Our target is a thioredoxin domain-containing protein, and the binder we are fitting to it is a nanobody.

Here is the target sequence: MSRIVELSAPQFARFVAKGSSVVLFSASWCKPCKEMKPVFVDLEAKLHALAVFGKIDIAVSPTIAQMYGIRTVPSLAVFHEGRLLKVFAGSKSVSALKKAIVTELEDAS

And here is the starting nanobody: EVQLVESGGGVVQPGGSLRLSCAASGFTISSYTMYWYRQAAGIERELIAAISSDGSTKYVDSVKGRFTISRDNSENTMYLQMNSLRAEDTGLYYCARMGMYAGVSSVRFEGFSWGQGTLVTVSS

In silico complex, binder last:
């Protein structure tokens, strides 16, 4: 939890610009988003050596979600060097996401 | 057709108060999460407050204790009571509805429906 950055709109570009990052797009009062919270915490704990983790509420910045074509929440977006690599839509298990994220980051390097 | 019409903006002195209204048509306001945003010149719209269908509210830190979001379901209208206004509160204020469609593992959103905005100017 302490290493997951709650992103504002001005912080977003800086956050994804260098290295690898994983961003959870969520919304308040969204049941699948609530289910994704512990999954995202667990993913951060397992993958913090490979990427920085951030979270953004789509109401905080509707423009950013639109920019990346994100139309569902929760959505987990993987970035490398400012480029969006992959979006994983919907709540999913830790094991499925960990495997997929590691694959995306390895392919980007 | 979904429509949102903001009103109640104006010029006030620092420390003053205004009450903004957002009249909704084409949907039942109490069935959605409704939002207030503001936009100062040259920057992106900033979320300031939200009220959910169950009536729970959220505020950004810069307005907590000064602004109150509420709604009147019989008038299908949302309000923003703004007290202790400061120069930094100057901007165009928009109400918004986020269109949400629930699925099994996700919520699809159709973007936001926006009003045209009402201008608030806080100046001495």
């Amino acid at each position: 939890m302490s290493r997951i950055v709650e992103l504002s709109a001005p912080q977003f570009a800086r956050f994804v610009a260098k290295g690898s990052s994983v961003v959870l797009f969520s919304a308040s009062w969204c049941k699948p988003c609530k289910e994704m919270k512990p999954v995202f915490v667990d993913l951060e704990a397992k993958l913090h050596a490979l990427a920085v983790f951030g979270k953004i509420d789509i109401a905080v910045s509707p423009t950013i979600a639109q920019m990346y074509g994100i139309r569902t929440v929760p959505s987990l977006a993987v970035f490398h060097e400012g480029r969006l690599l992959k979006v994983f839509a919907g709540s999913k298990s830790v094991s499925a996401l960990k495997k997929a994220i590691v694959t995306e980051l390895e392919d980007a390097s | 057709e979904v429509q949102l019409v903001e009103s109640g903006g104006g010029v006030v002195q620092p420390g003053g108060s205004l009450r903004l209204s957002c009249a909704a048509s084409g949907f039942t306001i109490s069935s959605y999460t409704m939002y207030w945003y503001r936009q100062a010149a040259g920057i992106e719209r900033e979320l300031i407050a939200a009220i959910s269908s169950d009536g729970s509210t959220k505020y950004v830190d810069s307005v907590k204790g000064r602004f109150t979001i509420s709604r009147d379901n019989s008038e299908n209208t949302m309000y923003l009571q703004m007290n202790s206004l400061r120069a930094e509160d100057t901007g165009l204020y928009y109400c918004a509805r986020m269109g949400m469609y629930a699925g099994v593992s996700s919520v699809r959103f159709e973007g936001f429906s926006w009003g045209q905005g009402t201008l608030v100017t806080v100046s001495s």

We number each chain sequentially, without an antibody scheme. The site on the target takes in the stretch from Ala27 to Pro32, a largely helical patch from Ile58 to Pro62, and loops at Ile70 to Pro74 and Gly90 to Ser91. Keep in mind that every structure and binding effect here is computed rather than measured.

In each round we mutate the parent sequence, meaning the best design so far, and only an improvement replaces it.

## Round 1: Met98Val + Phe112Lys

We begin in the binder's CDR3, where Met98 rests on target Ile58, and Phe112 on target Ala59 and Pro62. Predicted affinity after the two mutations is reduced. The variant has no reliable docking position. A charge beside this nonpolar patch may be costly, but so may shortening residue 98.

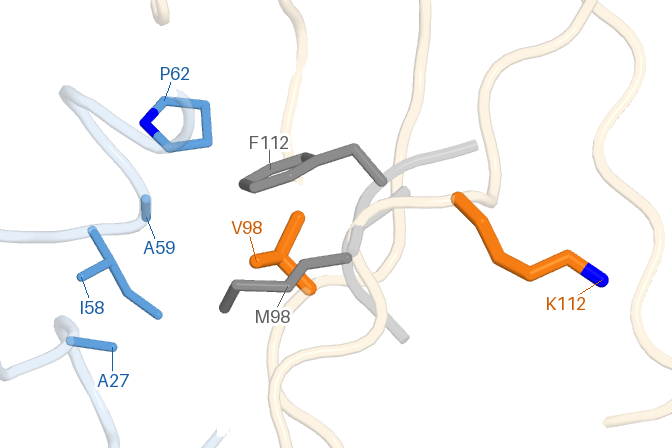
Met98Val + Phe112Lys near target Ala27, Ile58, Ala59 and Pro62, with old side chains gray, new ones orange and target residues blue. Throughout, dashed lines are the polar contacts of just the one model drawn; the discussion ignores those that don't recur across predictions.

## Round 2: Phe109Gln

Binder Phe109 nestles among target Ile58, Ala65 and Ile70 through Val73, and its backbone hydrogen-bonds to that of Arg71. Upon mutation to glutamine, the complex is predicted to form less readily. No convincing arrangement emerges, probably because a polar amide is a poor partner for this largely hydrophobic surface.

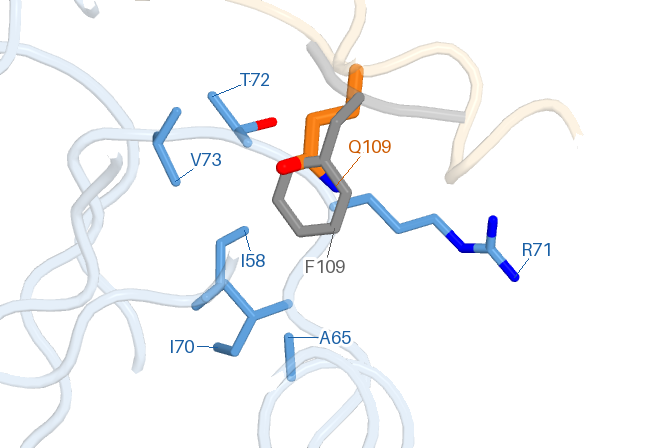
Phe109Gln with target Ile58, Ala65 and Ile70 through Val73.

## Round 3: Lys58Phe + Ser105Gly

Lys58, in CDR2, lies against target Ser28 and Trp29, while Ser105, in CDR3, shares a backbone hydrogen bond with target Ser91. The computed outcome for engagement is essentially no change, so we keep the parent sequence.

Phe58 finds no lasting partner, and binder Val107 loses touch with target Cys30. Gly105 keeps the bond to Ser91, which makes sense, since that bond needs no side chain.

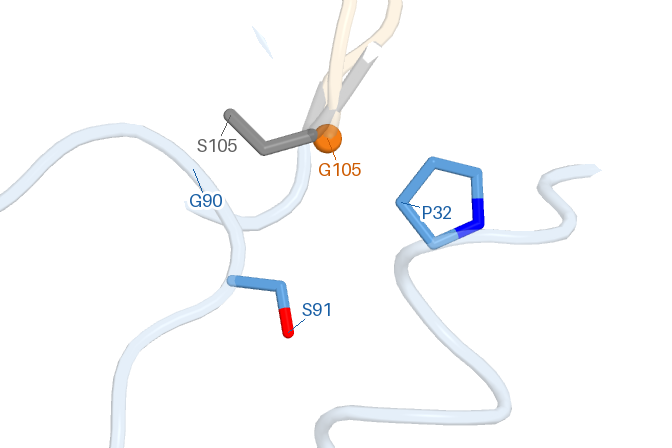
Ser105Gly beside target Pro32, Gly90 and Ser91.

## Round 4: Phe112Ile

Now we change only the ring that covers target Ala59 and Pro62. Next to the parent sequence, this variant is expected to bind about equally well, and it is not kept. Isoleucine still reaches Pro62, though not Ala59, so a nonpolar side chain seems adequate here even without a ring.

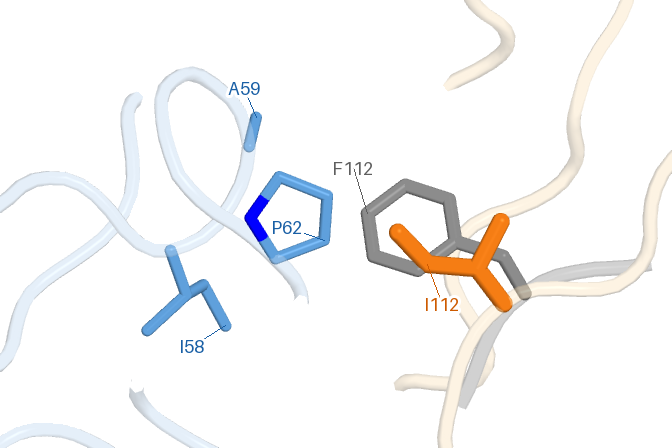
Phe112Ile beside target Ile58, Ala59 and Pro62.

## Round 5: Ser105Asn + Phe109Asn

Here we replace both the serine bonded to target Ser91 and the phenylalanine between target Ile58 and the Arg71 loop. If you make these mutations, predicted binding goes down. The nanobody cannot be placed with confidence. Round 2 makes the amide at 109 our suspect, although this pair cannot settle it.

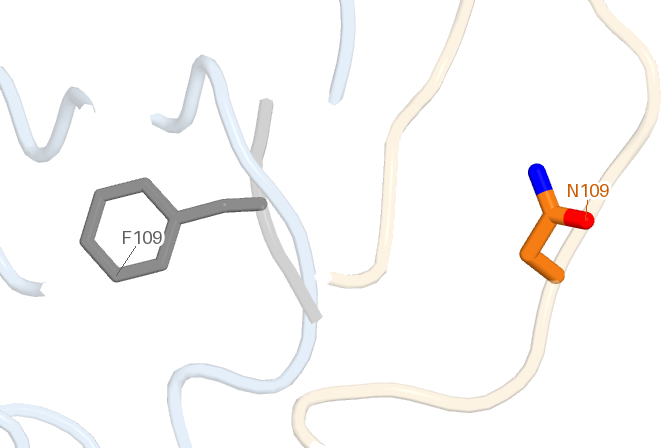
Phe109Asn, with the old binder overlaid on the new pose and no target residue near enough to draw.

## Round 6: Met98Arg + Phe109Tyr

Both original residues touch target Ile58, with Phe109 also reaching the Arg71 loop. Benchmarked against the parent sequence, the variant ranks lower for predicted binding. Its placement is uncertain. We have added a charge and a hydroxyl around a hydrophobic residue, and either could be responsible.

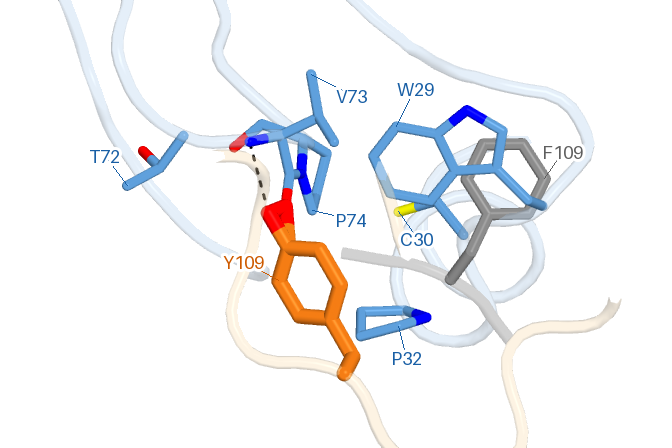
Phe109Tyr, with the old binder overlaid on the new pose, near target Trp29, Cys30, Pro32 and Thr72 through Pro74.

## Round 7: Arg108Tyr + Phe109Glu

Binder Arg108 leans on target Thr72, next door to Phe109 and its hydrophobic surroundings. Modelled affinity after this pair is reduced. We get no trustworthy contacts to read, but burying a carboxylate at 109 is a plausible penalty.

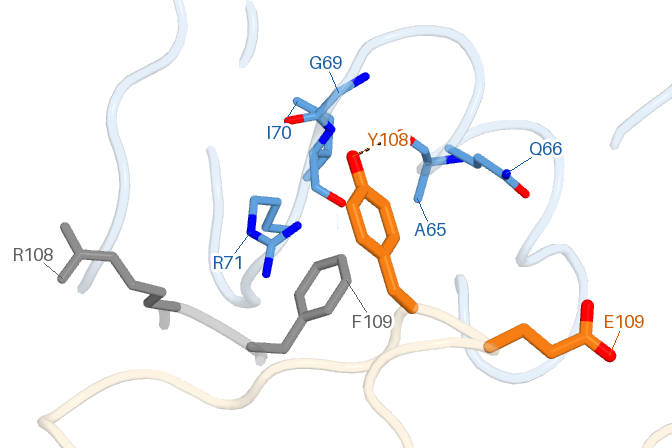
Arg108Tyr + Phe109Glu, with the old binder overlaid on the new pose, near target Ala65, Gln66, Gly69, Ile70 and Arg71.

## Round 8: Arg108Tyr

What happens if we change only the arginine on target Thr72? With this mutation, the complex is predicted to form more readily, and the variant becomes the parent sequence.

Tyr108 lies on the same threonine, perhaps offering a firmer surface than flexible arginine does. Notice that this points to glutamate as the problem in round 7, where it apparently masked a helpful neighbour.

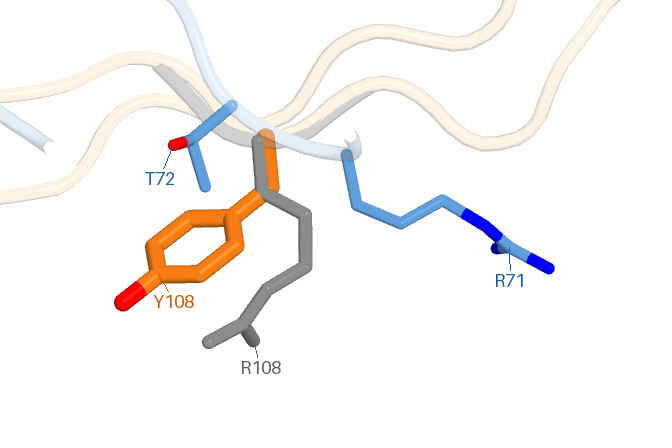
Arg108Tyr beside target Arg71 and Thr72.

## Round 9: Ser105Thr + Phe112Tyr

We return to Ser105, bonded to target Ser91, and Phe112, over target Ala59 and Pro62. The predicted outcome for engagement is a large loss. No dependable binding geometry remains. Threonine's branching might disturb the backbone at 105, or the new hydroxyl at 112 might suit its nonpolar patch poorly.

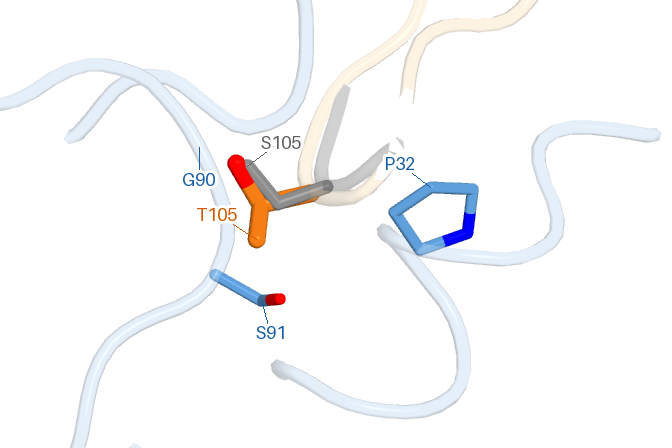
Ser105Thr near target Pro32, Gly90 and Ser91.

## Round 10: Tyr35Asp

Over in CDR1, Tyr35 presses against target Ala59. Next to the parent sequence, the aspartate variant is expected to bind far worse. It has no well-defined position on the target. A short, charged side chain probably cannot replace the ring's packing, and it is costly to take out of water.

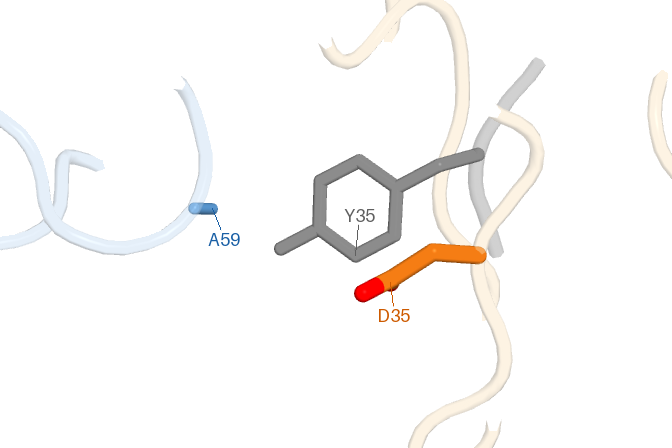
Tyr35Asp beside target Ala59.

## Round 11: Ala50Leu + Phe112Tyr

Ala50, in CDR2, sits against target Trp29, and Phe112 covers target Ala59 and Pro62. Make both mutations, and predicted binding goes down sharply. Again the docking is unreliable. Leucine may crowd Trp29, but Phe112Tyr has now appeared in two large losses, and we have seen neither mutation alone.

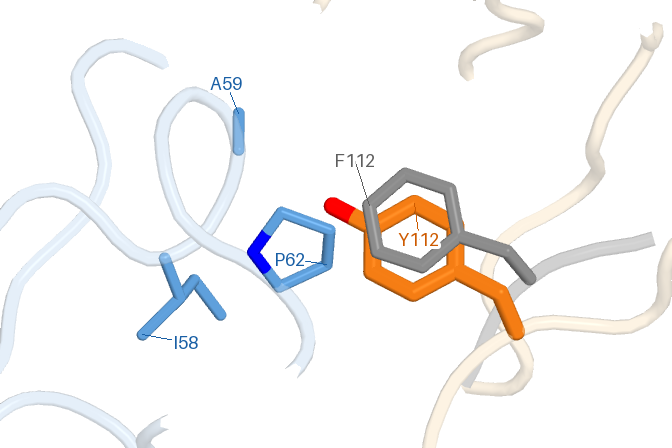
Phe112Tyr near target Ile58, Ala59 and Pro62.

## Round 12: Val107Tyr + Phe109Ile

Binder Val107 touches target Cys30 and Pro32 and pairs its backbone with Val73, while Phe109 sits between target Ile58 and the Arg71 loop. Benchmarked against the parent sequence, this variant ranks higher for predicted binding, so we carry both mutations forward.

Tyr107 keeps valine's partners. Ile109 touches a smaller area, target Ile58, Arg71 and Thr72, and retains the backbone bond to Arg71. Binder Met100 also gains contact with target Ala27. So position 109 seems to need hydrophobic character more than a ring, though we cannot say which mutation supplies the gain.

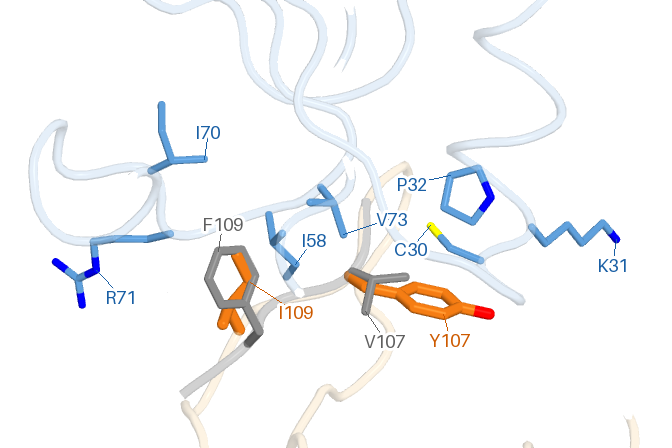
Val107Tyr + Phe109Ile among target Cys30, Pro32, Ile58, Arg71 and Val73.

## Round 13: Ser105Asn + Ser106Val

Binder Ser105 has its bond to target Ser91, whereas Ser106 only grazes target Pro32, Thr72 through Pro74, and Gly90. Predicted affinity after these mutations is improved, and both join the parent sequence.

Asn105 preserves the backbone bond, and Val106 now settles against Thr72 and Gly90. That added packing is a tempting explanation, but the two mutations are not separated.

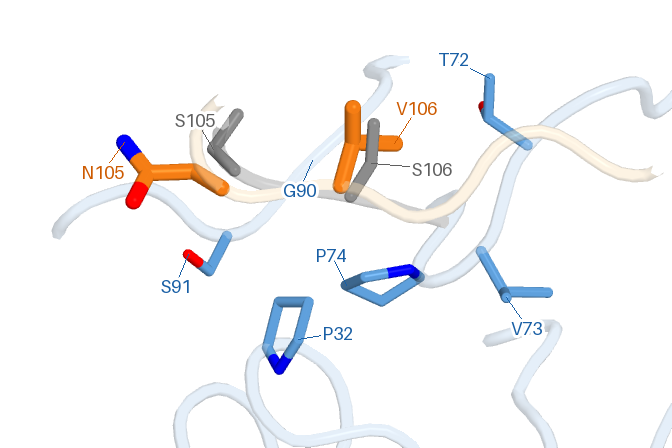
Ser105Asn + Ser106Val near target Pro32, Thr72, Gly90 and Ser91.

## Round 14: Val104Ala + Tyr108Arg

Binder Val104 has no consistent target contact, and Tyr108 rests on target Thr72. Upon these mutations, the modelled complex forms less readily.

Ala104 likewise has no steady partner, and Arg108 merely brushes target Arg71 and Thr72, although binder Tyr107 gains a hydrogen bond to the backbone of target Lys31. Together with round 8, this suggests that the ring at 108 matters.

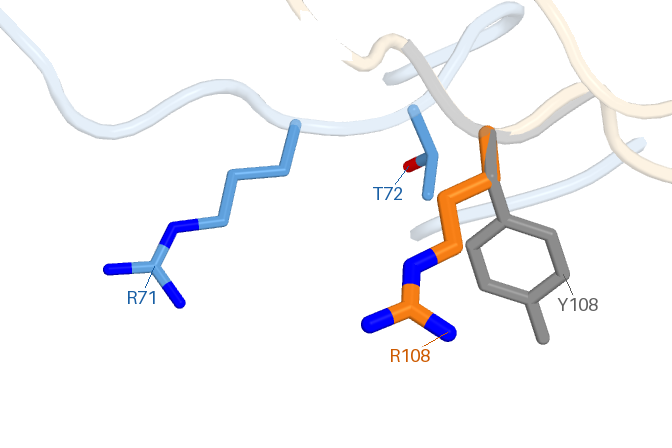
Tyr108Arg beside target Arg71 and Thr72.

## Round 15: Asn105Val + Tyr107Leu

Both original residues make backbone bonds, Asn105 to target Ser91 and Tyr107 to target Val73, and the tyrosine also covers Cys30 and Pro32. The computed outcome for engagement is a large loss. With no credible pose, contacts cannot tell us why. Valine branches close to the backbone, like threonine in round 9, but leucine may also fit poorly at 107.

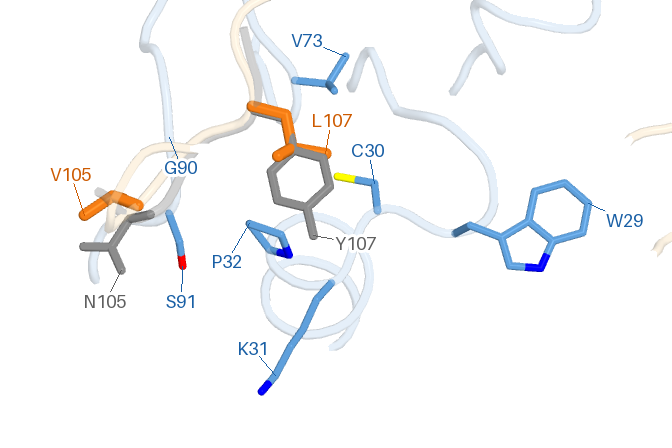
Asn105Val + Tyr107Leu near target Cys30, Pro32, Val73 and Ser91.

## Round 16: Ile51Leu + Ser52Gln

In CDR2, Ile51 only skims target Trp29, while Ser52 sits against it. Next to the parent sequence, this variant is predicted to bind far worse.

Leu51 makes no stable contact, and Gln52 hardly reaches target Ser28 and Trp29. Binder Ser56 also loses its packing on Trp29, and binder Lys58 its packing on Ser28. The pair appears to loosen the loop's fit around the tryptophan.

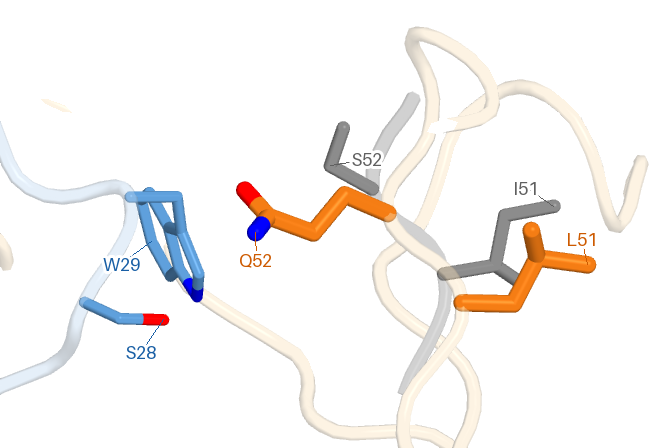
Ile51Leu + Ser52Gln beside target Ser28 and Trp29.

## Round 17: Ser52Ala + Met100Val

Binder Ser52 touches target Trp29, and Met100 touches target Ala27. If you shrink both, predicted binding goes down.

Ala52 scarcely meets Trp29. Binder Val100, Met98 and Tyr107 now lie against that tryptophan, and Tyr35 hydrogen-bonds to it. But binder Ala50 and Ser56 let go of it, and Lys58 loses its hydrogen bond to target Ser28. Apparently the new contacts do not make up for CDR2's lost grip.

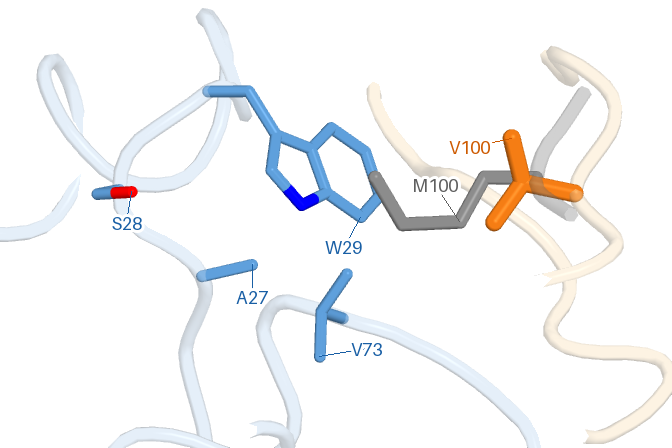
Met100Val near target Ala27, Ser28, Trp29 and Val73.

## Round 18: Asn105Ser + Tyr108Pro

Binder Asn105 bonds to target Ser91, and Tyr108 lies on target Thr72. Benchmarked against the parent sequence, the variant ranks far lower for predicted binding. We cannot place it reliably. Serine served at 105 in earlier parents, so proline is the likelier cause: it removes the aromatic ring and constrains the backbone between two hydrogen-bonded residues.

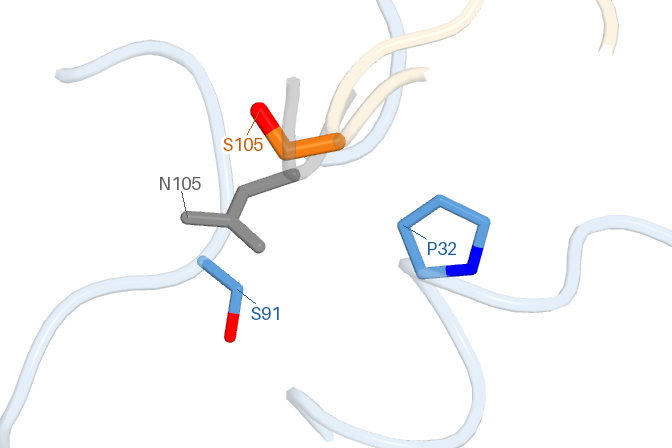
Asn105Ser near target Pro32 and Ser91.

## What this target wants

Our best design is the one from round 13, carrying Ser105Asn + Ser106Val + Val107Tyr + Arg108Tyr + Phe109Ile. It is predicted to bind far better than the starting nanobody, with moderate confidence in the modelled interface.

Here is its sequence: EVQLVESGGGVVQPGGSLRLSCAASGFTISSYTMYWYRQAAGIERELIAAISSDGSTKYVDSVKGRFTISRDNSENTMYLQMNSLRAEDTGLYYCARMGMYAGVNVYYIEGFSWGQGTLVTVSS

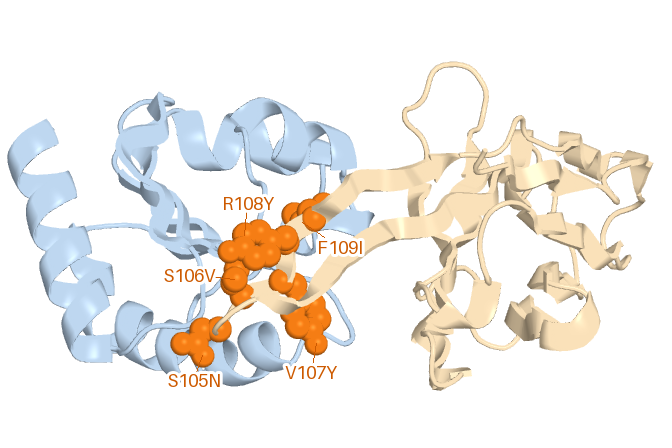
The whole final complex, with the target pale blue, the binder pale orange and side chains that differ from the start as orange spheres.

So what should you take away? The predictions favor a CDR3 whose backbone at 105, 107 and 109 hydrogen-bonds to target Ser91, Val73 and Arg71, respectively. Along that stretch they favor asparagine at 105 together with valine at 106, and tyrosine at 107 together with a hydrophobic isoleucine at 109. Tyrosine at 108, against target Thr72, is the one gain we can assign to a single mutation.

Around target Ile58 to Pro62, they favor keeping the binder's Tyr35, Met98 and a nonpolar residue at 112. Framework Tyr37 and Leu47 also contact this patch, though neither is tested. Around target Trp29, they favor the existing cradle of binder Thr33, Ala50, Ser52, Ser56 and Lys58, mostly small side chains.

They argue against polar or charged residues at binder position 109 and aspartate at 35. More tentatively, because the evidence comes from paired mutations, they also discourage threonine or valine at 105, proline at 108, lysine or tyrosine at 112, and extra bulk at 50 or 52.